# Side-chain changes at a nanobody interface with a nucleoside phosphorylase

The target is pyrimidine/purine nucleoside phosphorylase from Geobacter sulfurreducens: MSEFTNVTIIREANVYFDGGVVSRTVVFPDGTKKTLGIMQPGEYTFTTGAPEIMEILSGELDLKLPGSDAWNRVGGGESFDVPANSSFTMKVLSLTDYCCSFLG

The starting binder is a nanobody (VHH) of 118 residues: EVQLVESGGGLVQPGRSLTLSCAASGFTVRKYGMGWYRQAPGKQRELVAAISRIGTLYADSVKGRFTISRDNAKNSIYLQMNSLRPEDTALYYCARLDSIDEPGAEVWGQGTQVTVSS

Modelled complex:
């Protein structure tokens, strides 16, 4: 999806890791939310409240999820899911553009 | 009001063990993802271990040697560090992890120094 229409944009940015990850929240007419964000190269660990779909629009990262020893490469045009009440680590290899959808 | 307090750091010889403790106040550790980070001089802060309801994550460099655990009754998390190496020398921080769906959950302790030297 290349554009969102008829949405509310929350003006204040979400800032993590001193600016290593920055996003803005998009609120749809039905009340659902997504974030549009940028990640600089680096390693970031987040927790989840609601289940999430991370869609990578461009860039490249390695993903590690609990219960696995393996890193999984994710690039532009790909996505991954993270369950509620979990965590995940992203080793971001290049400047990454993403959309995160919250399934709660 | 929300605070994390680390303890248990010190100077140890290679091959020895240490247990780091992190006491939380102002929130319930069970409800959050928690982690241990470390920062060596001149290096970026790196995740060592994380714990959530789903499971645990470890940095590749500490896997098999370090164990993160949680004691909900004492509202605390721990890092058991075995087979310590000079490369483990760092300031170790306890952290409440941020959620990518909602910023502002992140909380850091002041850190506890671990020095591994012969």
């Amino acid at each position: 999806m290349s554009e969102f229409t008829n949405v509310t944009i929350i003006r204040e940015a979400n800032v993590y890791f001193d600016g290593g990850v920055v996003s803005r929240t998009v609120v749809f007419p039905d009340g659902t939310k997504k974030t549009l964000g940028i990640m600089q190269p680096g390693e970031y660990t987040f927790t989840t409240g609601a289940p999430e779909i991370m869609e990578i629009l461009s860039g490249e990262l390695d993903l590690k999820l609990p219960g696995s020893d393996a890193w999984n490469r994710v690039g532009g045009g790909e996505s991954f899911d993270v369950p509620a009440n979990s965590s995940f680590t992203m080793k971001v290899l290049s400047l990454t553009d993403y959309c995160c959808s919250f399934l709660g | 009001e929300v605070q994390l307090v680390e303890s248990g750091g010190g100077l140890v010889q290679p091959g020895r063990s240490l247990t780091l403790s992190c006491a939380a106040s102002g929130f319930t550790v069970r409800k959050y993802g928690m982690g241990w980070y470390r920062q060596a001089p001149g290096k970026q802060r790196e995740l060592v271990a994380a714990i959530s309801r789903i499971g645990t994550l470890y940095a590749d460099s500490v896997k098999g040697r370090f164990t993160i655990s949680r004691d909900n009754a004492k509202n605390s998390i721990y890092l058991q560090m075995n087979s310590l190496r000079p490369e483990d020398t760092a300031l170790y921080y306890c952290a409440r992890l941020d959620s990518i769906d909602e910023p502002g959950a992140e909380v850091w302790g002041q850190g506890t120094q671990v020095t591994v030297s012969s």

The site consists mostly of β-strands and their connecting loops. The binder's CDR2 lies against target residues K64 to P66 and N85 to F88, while its framework residues D60 and K63 form salt bridges with target K64 and D69, respectively. CDR3 meets target T47 and a largely aromatic patch that includes Y16, F46, M54 and F102. Numbering is sequential along each chain and follows no antibody convention.

All structures and binding outcomes described here are computed, and none has been measured at the bench. Each round makes one change to the current lead, the best design up to that point.

## 1. L57F

L57F, in CDR2, is computed to be strongly unfavorable. The original leucine nestles among target K64, L65, P66, S87 and F88, whereas the phenylalanine variant cannot be placed reliably on the target. A rigid, wider ring probably fits poorly in a space that suits leucine. The starting design remains the current lead.

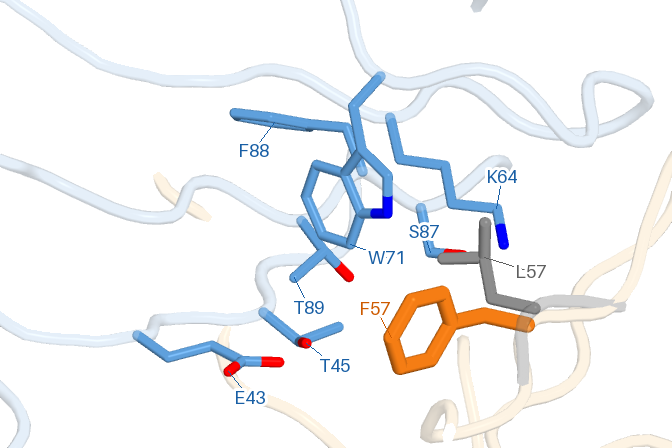
L57F is shown near target K64, W71, S87 and F88, with the old side chain in gray, the new one in orange and target residues in blue. Only one of the repeated predictions is pictured each time, with dashes for its possible hydrogen bonds; only those that persist from model to model count as bonds in the text.

## 2. S52L

With S52L, also in CDR2, the design is expected to be a much weaker binder. The serine rests against S86 of the target, and with leucine no dependable binding arrangement emerges. A branched hydrocarbon may be too large for this contact between small polar residues, and the change is dropped.

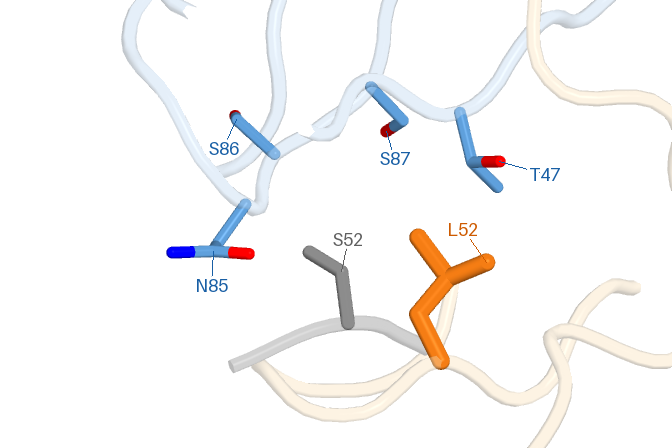
S52L is shown beside target T47, N85, S86 and S87.

## 3. L97Y

The CDR3 change L97Y is computed to be highly unfavorable and is set aside. Leucine here touches target T47, but the tyrosine variant's position is too uncertain for contacts to be assigned. One reading is that the long phenolic side chain prevents the loop from settling against the target strand.

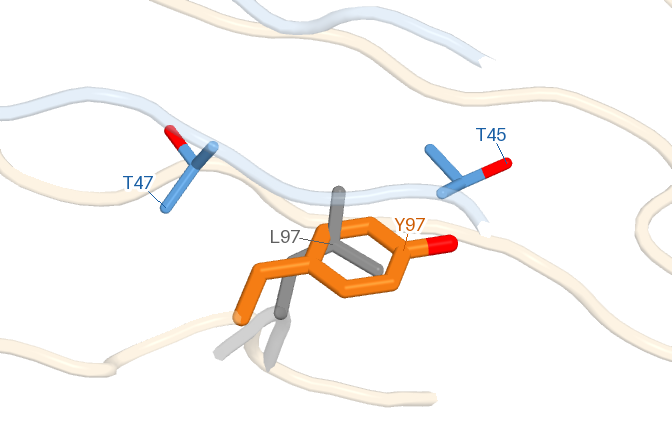
L97Y is laid onto the earlier design's pose, next to target T45 and T47.

## 4. G33A

Introducing G33A into CDR1 is expected to give a far weaker binder. The glycine only grazes target T47, yet the alanine variant has no convincing bound orientation. Glycine may matter for the room it leaves or for the backbone angles it allows, and it is retained.

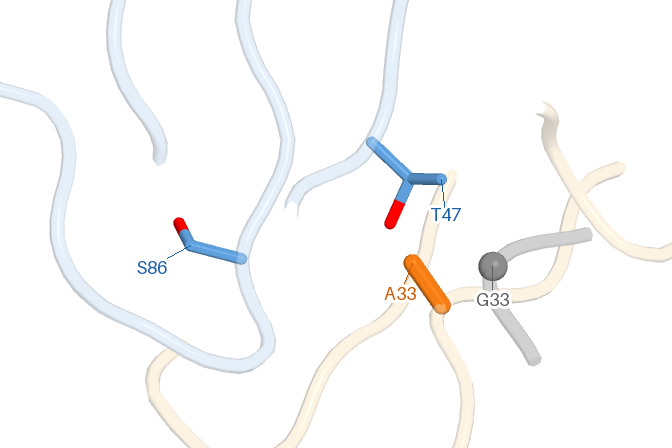
G33A appears with target T47 and S86.

## 5. S52D

S52D is computed to be very unfavorable. The serine's contact with target S86 gives way to a complex too uncertain to interpret. Aspartate is polar, but it is also larger than serine and carries a charge that is costly to bury. Together with S52L, this points to size as a possible constraint, and serine stays.

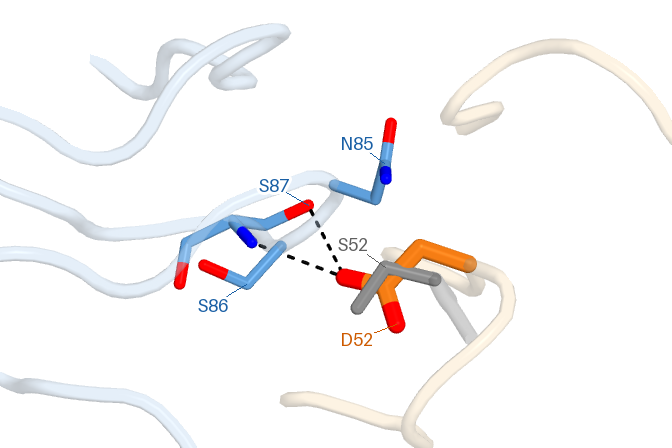
S52D is drawn against target N85, S86 and S87.

## 6. L57M

The L57M variant is expected to be a weaker binder, though the loss is smaller than with phenylalanine. Methionine keeps the leucine's contacts with target K64, L65, P66, S87 and F88 and extends to T89. The wider reach does not explain the decline; perhaps a flexible, unbranched chain fills the space less snugly. The current lead keeps its leucine.

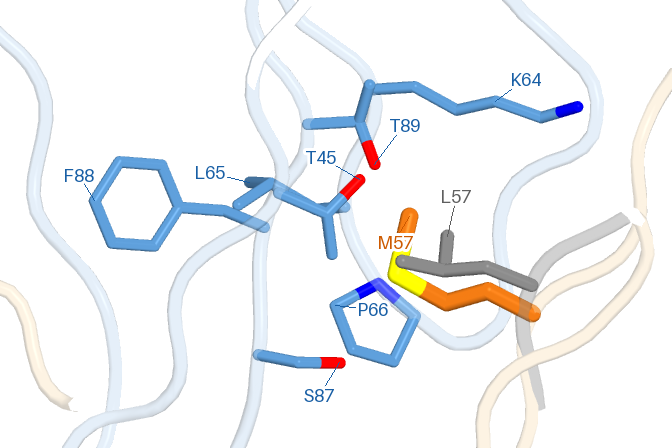
L57M is shown among target K64, L65, P66, S87, F88 and T89.

## 7. I100L

I100L, in CDR3, is computed to be favorable, and the variant becomes the current lead. The backbone hydrogen bond to target Y16 persists, as does packing against target F46 and M54. The side chain exchanges its contacts with target F88 and Y98 for others with target C100 and F102.

Because the two residues are isomers, the gain probably comes from shape. Leucine branches one carbon farther from the backbone, which may seat its methyl groups better in this hydrophobic patch.

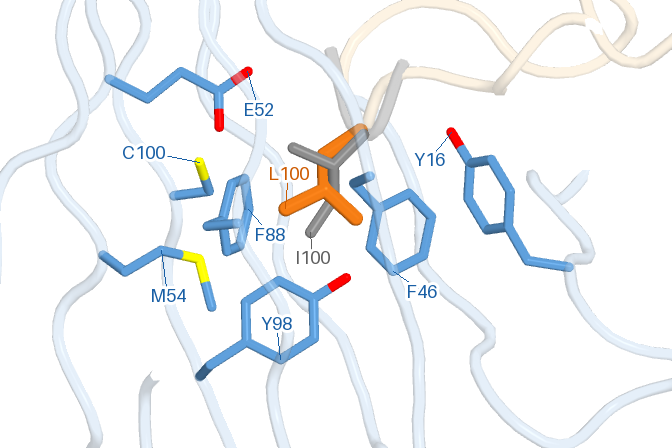
I100L is shown with target Y16, F46, M54, F88, Y98 and C100.

## 8. D101L

Adding D101L to the new lead is expected to make it a much weaker binder. The aspartate lies against target F102 and close to the negative charge of target E52. Leucine would remove that repulsion and offer the ring a hydrophobic partner, yet the variant finds no trustworthy placement. The contacts do not account for this, and aspartate is kept.

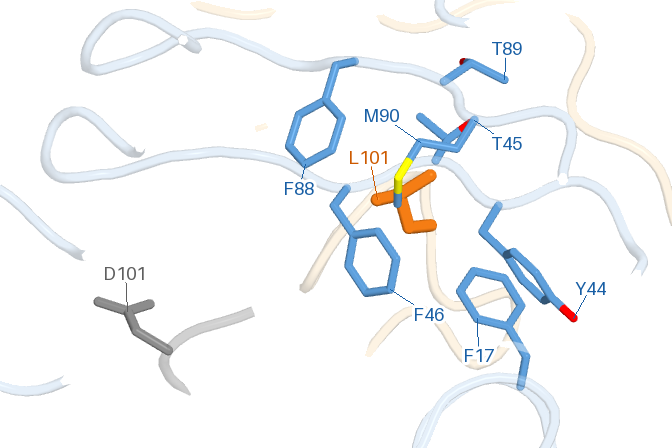
D101L is overlaid on the earlier design's pose, with target F17, Y44, F46, F88 and M90.

## 9. D101M

D101M is likewise computed to be strongly unfavorable and is discarded. No reliable contacts replace those of the aspartate near target F102 and E52. Since flexible methionine fares as poorly as branched leucine, the loss of charge or polarity is a likelier cause than one particular shape.

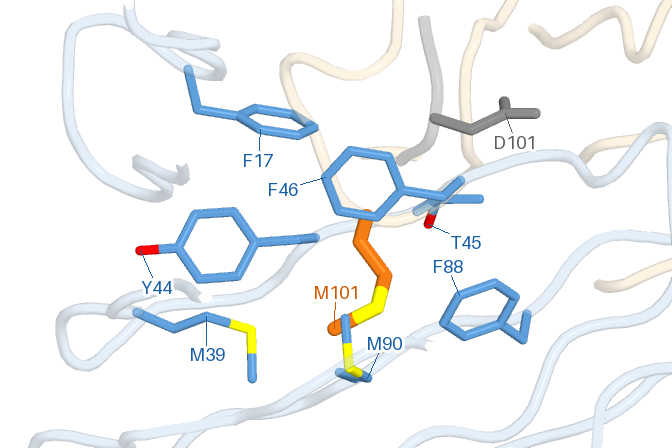
D101M is placed on the earlier design's pose, with target F17, M39, F46, F88 and M90.

## 10. P103S

A far weaker binder is expected from the CDR3 change P103S. Proline sits against target N14 and Y16, while the serine variant has no well-defined mode of binding. Proline both presents a nonpolar ring to the tyrosine and restricts the backbone, so serine may sacrifice packing, loop shape or both. The current lead is unchanged.

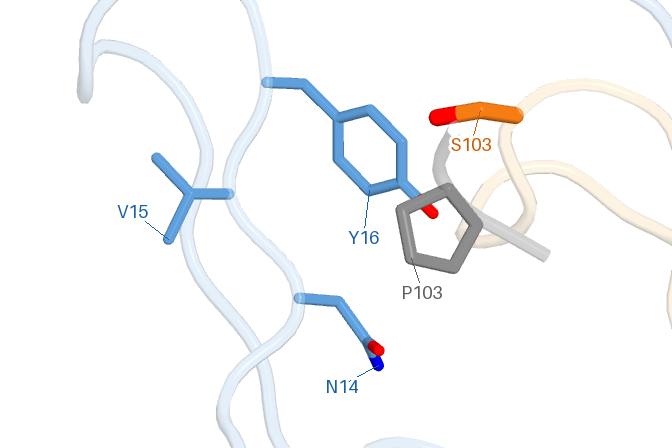
P103S is shown beside target N14, V15 and Y16.

## 11. S52Y

S52Y is computed to be highly unfavorable and is not carried forward. Where serine meets target S86, tyrosine leaves the interface unresolved. It retains a hydroxyl group, but at the far end of a ring for which there is probably no room.

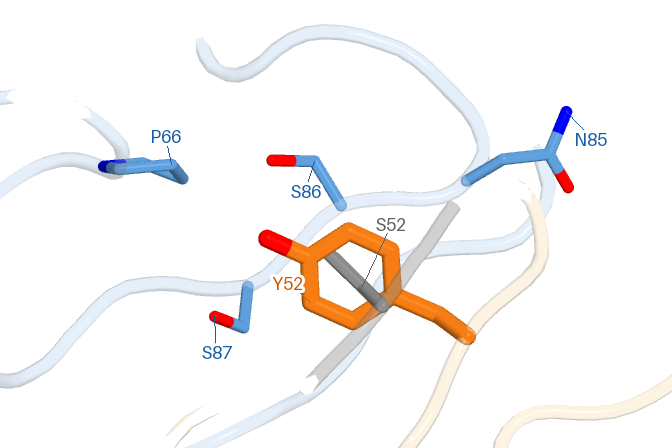
S52Y appears with target P66, N85, S86 and S87.

## 12. S52N

With S52N, the nanobody is again expected to be a much weaker binder. No credible arrangement replaces the serine's contact with target S86, so serine remains. Asparagine resembles aspartate but is neutral, which suggests that charge alone does not explain round 5 and that even modest extra bulk is costly.

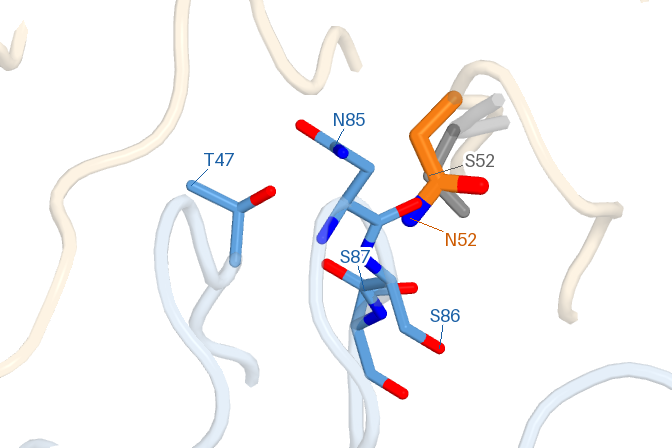
S52N is drawn near target T47, N85, S86 and S87.

## 13. S52F

S52F is also computed to be very unfavorable, leaving the current lead in place. The variant cannot be positioned with confidence, so nothing can be said of how its ring meets target S86. Aliphatic, acidic, amide and aromatic replacements all fare badly here, and what they share is a size greater than serine's.

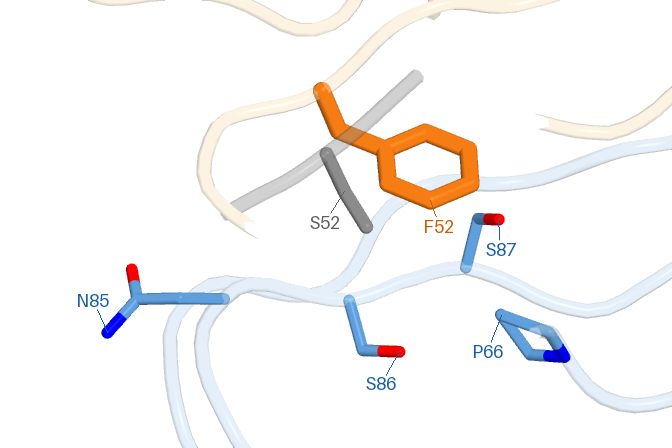
S52F is shown against target P66, N85, S86 and S87.

## 14. G33A

G33A, now made on the lead carrying I100L, is computed to be unfavorable, though less severely than in round 4. This time the contacts can be read. Alanine presses on target T47, which glycine only brushes, and the backbone hydrogen bond between binder I54 and target N85 disappears. The added methyl group may nudge CDR2 out of register, gaining local packing at a cost elsewhere. Glycine is again retained.

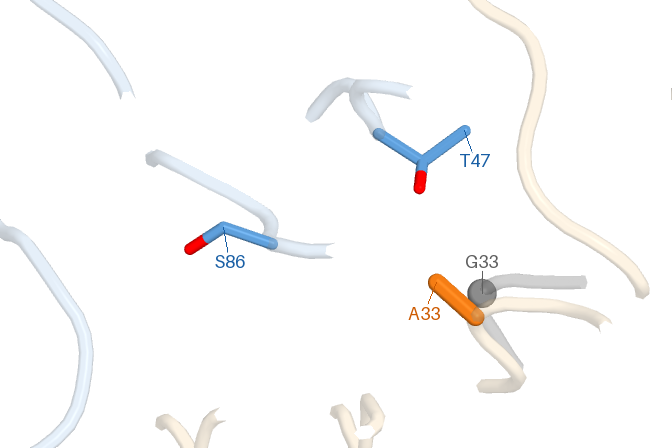
G33A is shown next to target T47 and S86.

## 15. D98P

D98P, in CDR3, is expected to give a stronger binder and joins I100L in the current lead. Proline preserves the aspartate's contact with target Y16 and its backbone hydrogen bond with target T47, while adding packing against target F17 and F46. Elsewhere, binder E106 gains a hydrogen bond to the backbone of target F17.

A nonpolar ring plausibly suits these aromatic neighbors better than a carboxylate does, and it may also steady the loop. Although proline lacks an amide hydrogen, its carbonyl can still accept a backbone hydrogen bond.

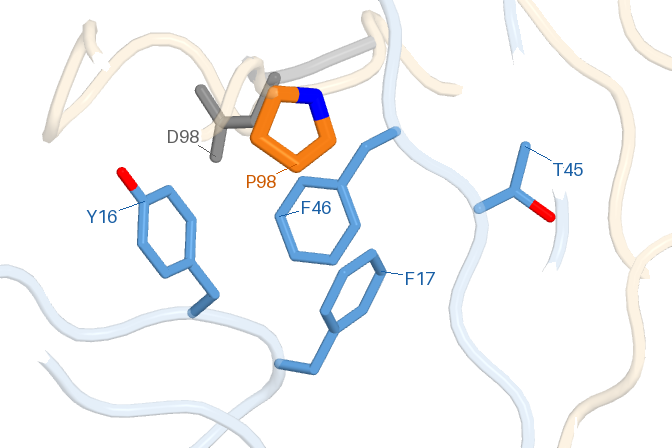
D98P is shown with target Y16, F17, T45 and F46.

## 16. A105L

The CDR3 change A105L is computed to be favorable and is carried forward. Neither alanine nor leucine makes a lasting contact with the target here, so the effect appears indirect. Binder L100 now reaches target F88, and binder D101 lies against target K33 and forms a salt bridge with it. The larger side chain may support a loop conformation that presents these residues better, although the contacts do not reveal how.

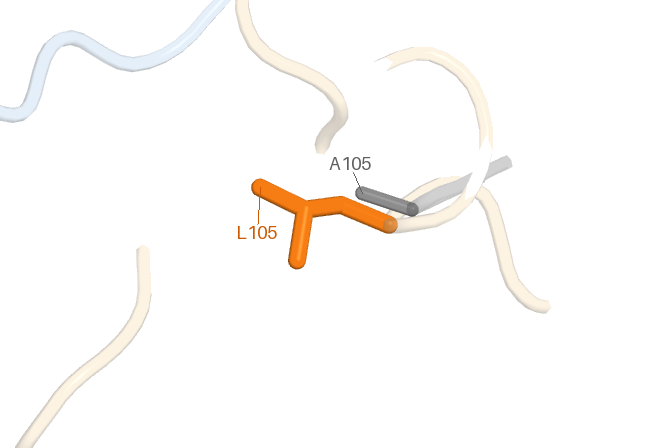
A105L is shown with no target residue close enough to be drawn.

## 17. D101E

D101E is computed to be roughly neutral, so the current lead keeps aspartate. Glutamate still touches target F102 and stays near target E52, but it trades the packing and salt bridge with target K33 for a hydrogen bond to the backbone of target A50. Binder L100, P103 and E106 also lose their packing against target F88, Y16 and F17, respectively.

The new bond may offset these losses. Set beside rounds 8 and 9, the result suggests that an acidic or polar group here matters more than the particular salt bridge.

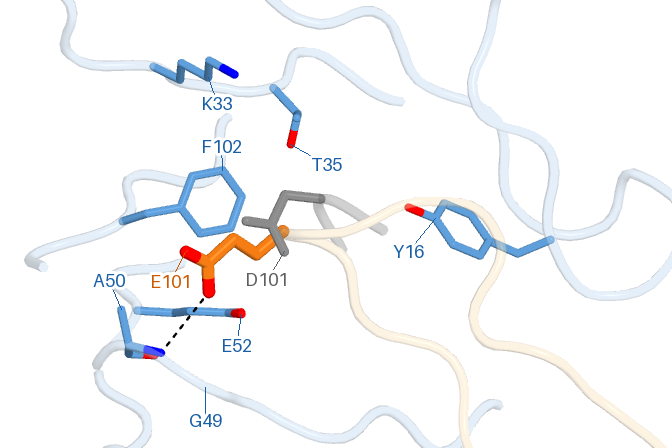
D101E is drawn among target K33, A50, E52 and F102.

## The resulting design and the target's preferences

The best design overall is I100L+D98P+A105L. It is expected to be a far stronger binder than the starting nanobody, and its interface is predicted with confidence.

Its sequence is: EVQLVESGGGLVQPGRSLTLSCAASGFTVRKYGMGWYRQAPGKQRELVAAISRIGTLYADSVKGRFTISRDNAKNSIYLQMNSLRPEDTALYYCARLPSLDEPGLEVWGQGTQVTVSS

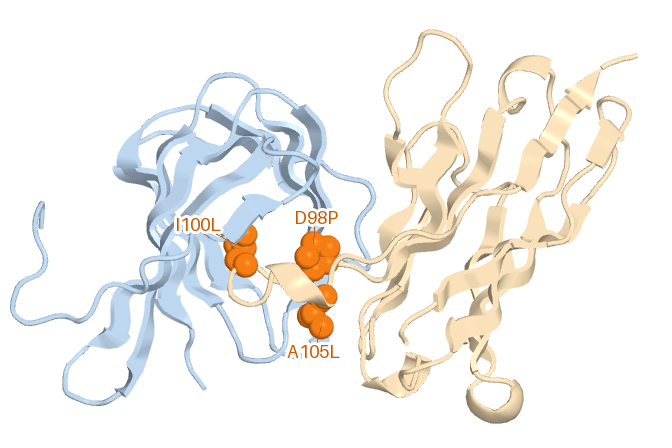
The whole final complex is shown with the target in pale blue, the binder in pale orange and the side chains of I100L+D98P+A105L as orange spheres.

The predictions favor a CDR3 that brings compact nonpolar side chains to the target's aromatic patch. Binder P98 meets target Y16, F17 and F46, binder L100 sits among target F46, M54, F88, C100 and F102, and binder P103 rests on target N14 and Y16. Backbone hydrogen bonds to target T47 and Y16 accompany this packing. Within the same loop, leucine is preferred to tyrosine at 97 and to alanine at 105, and position 101 accepts either acidic residue.

On the CDR2 side, the predictions favor a small serine at binder position 52, leucine at 57 and glycine at nearby 33, a combination compatible with backbone pairing between binder R53 and I54 and target N85. The framework adds salt bridges from binder D60 and K63 to target K64 and D69, and packing of binder L47 and W108 on target T45 and F17, although no round tests these positions.

The changes to avoid, as predicted, are added bulk at binder positions 33, 52 and 97, phenylalanine or methionine at 57, hydrophobic replacement of the acid at 101, and serine in place of the proline at 103.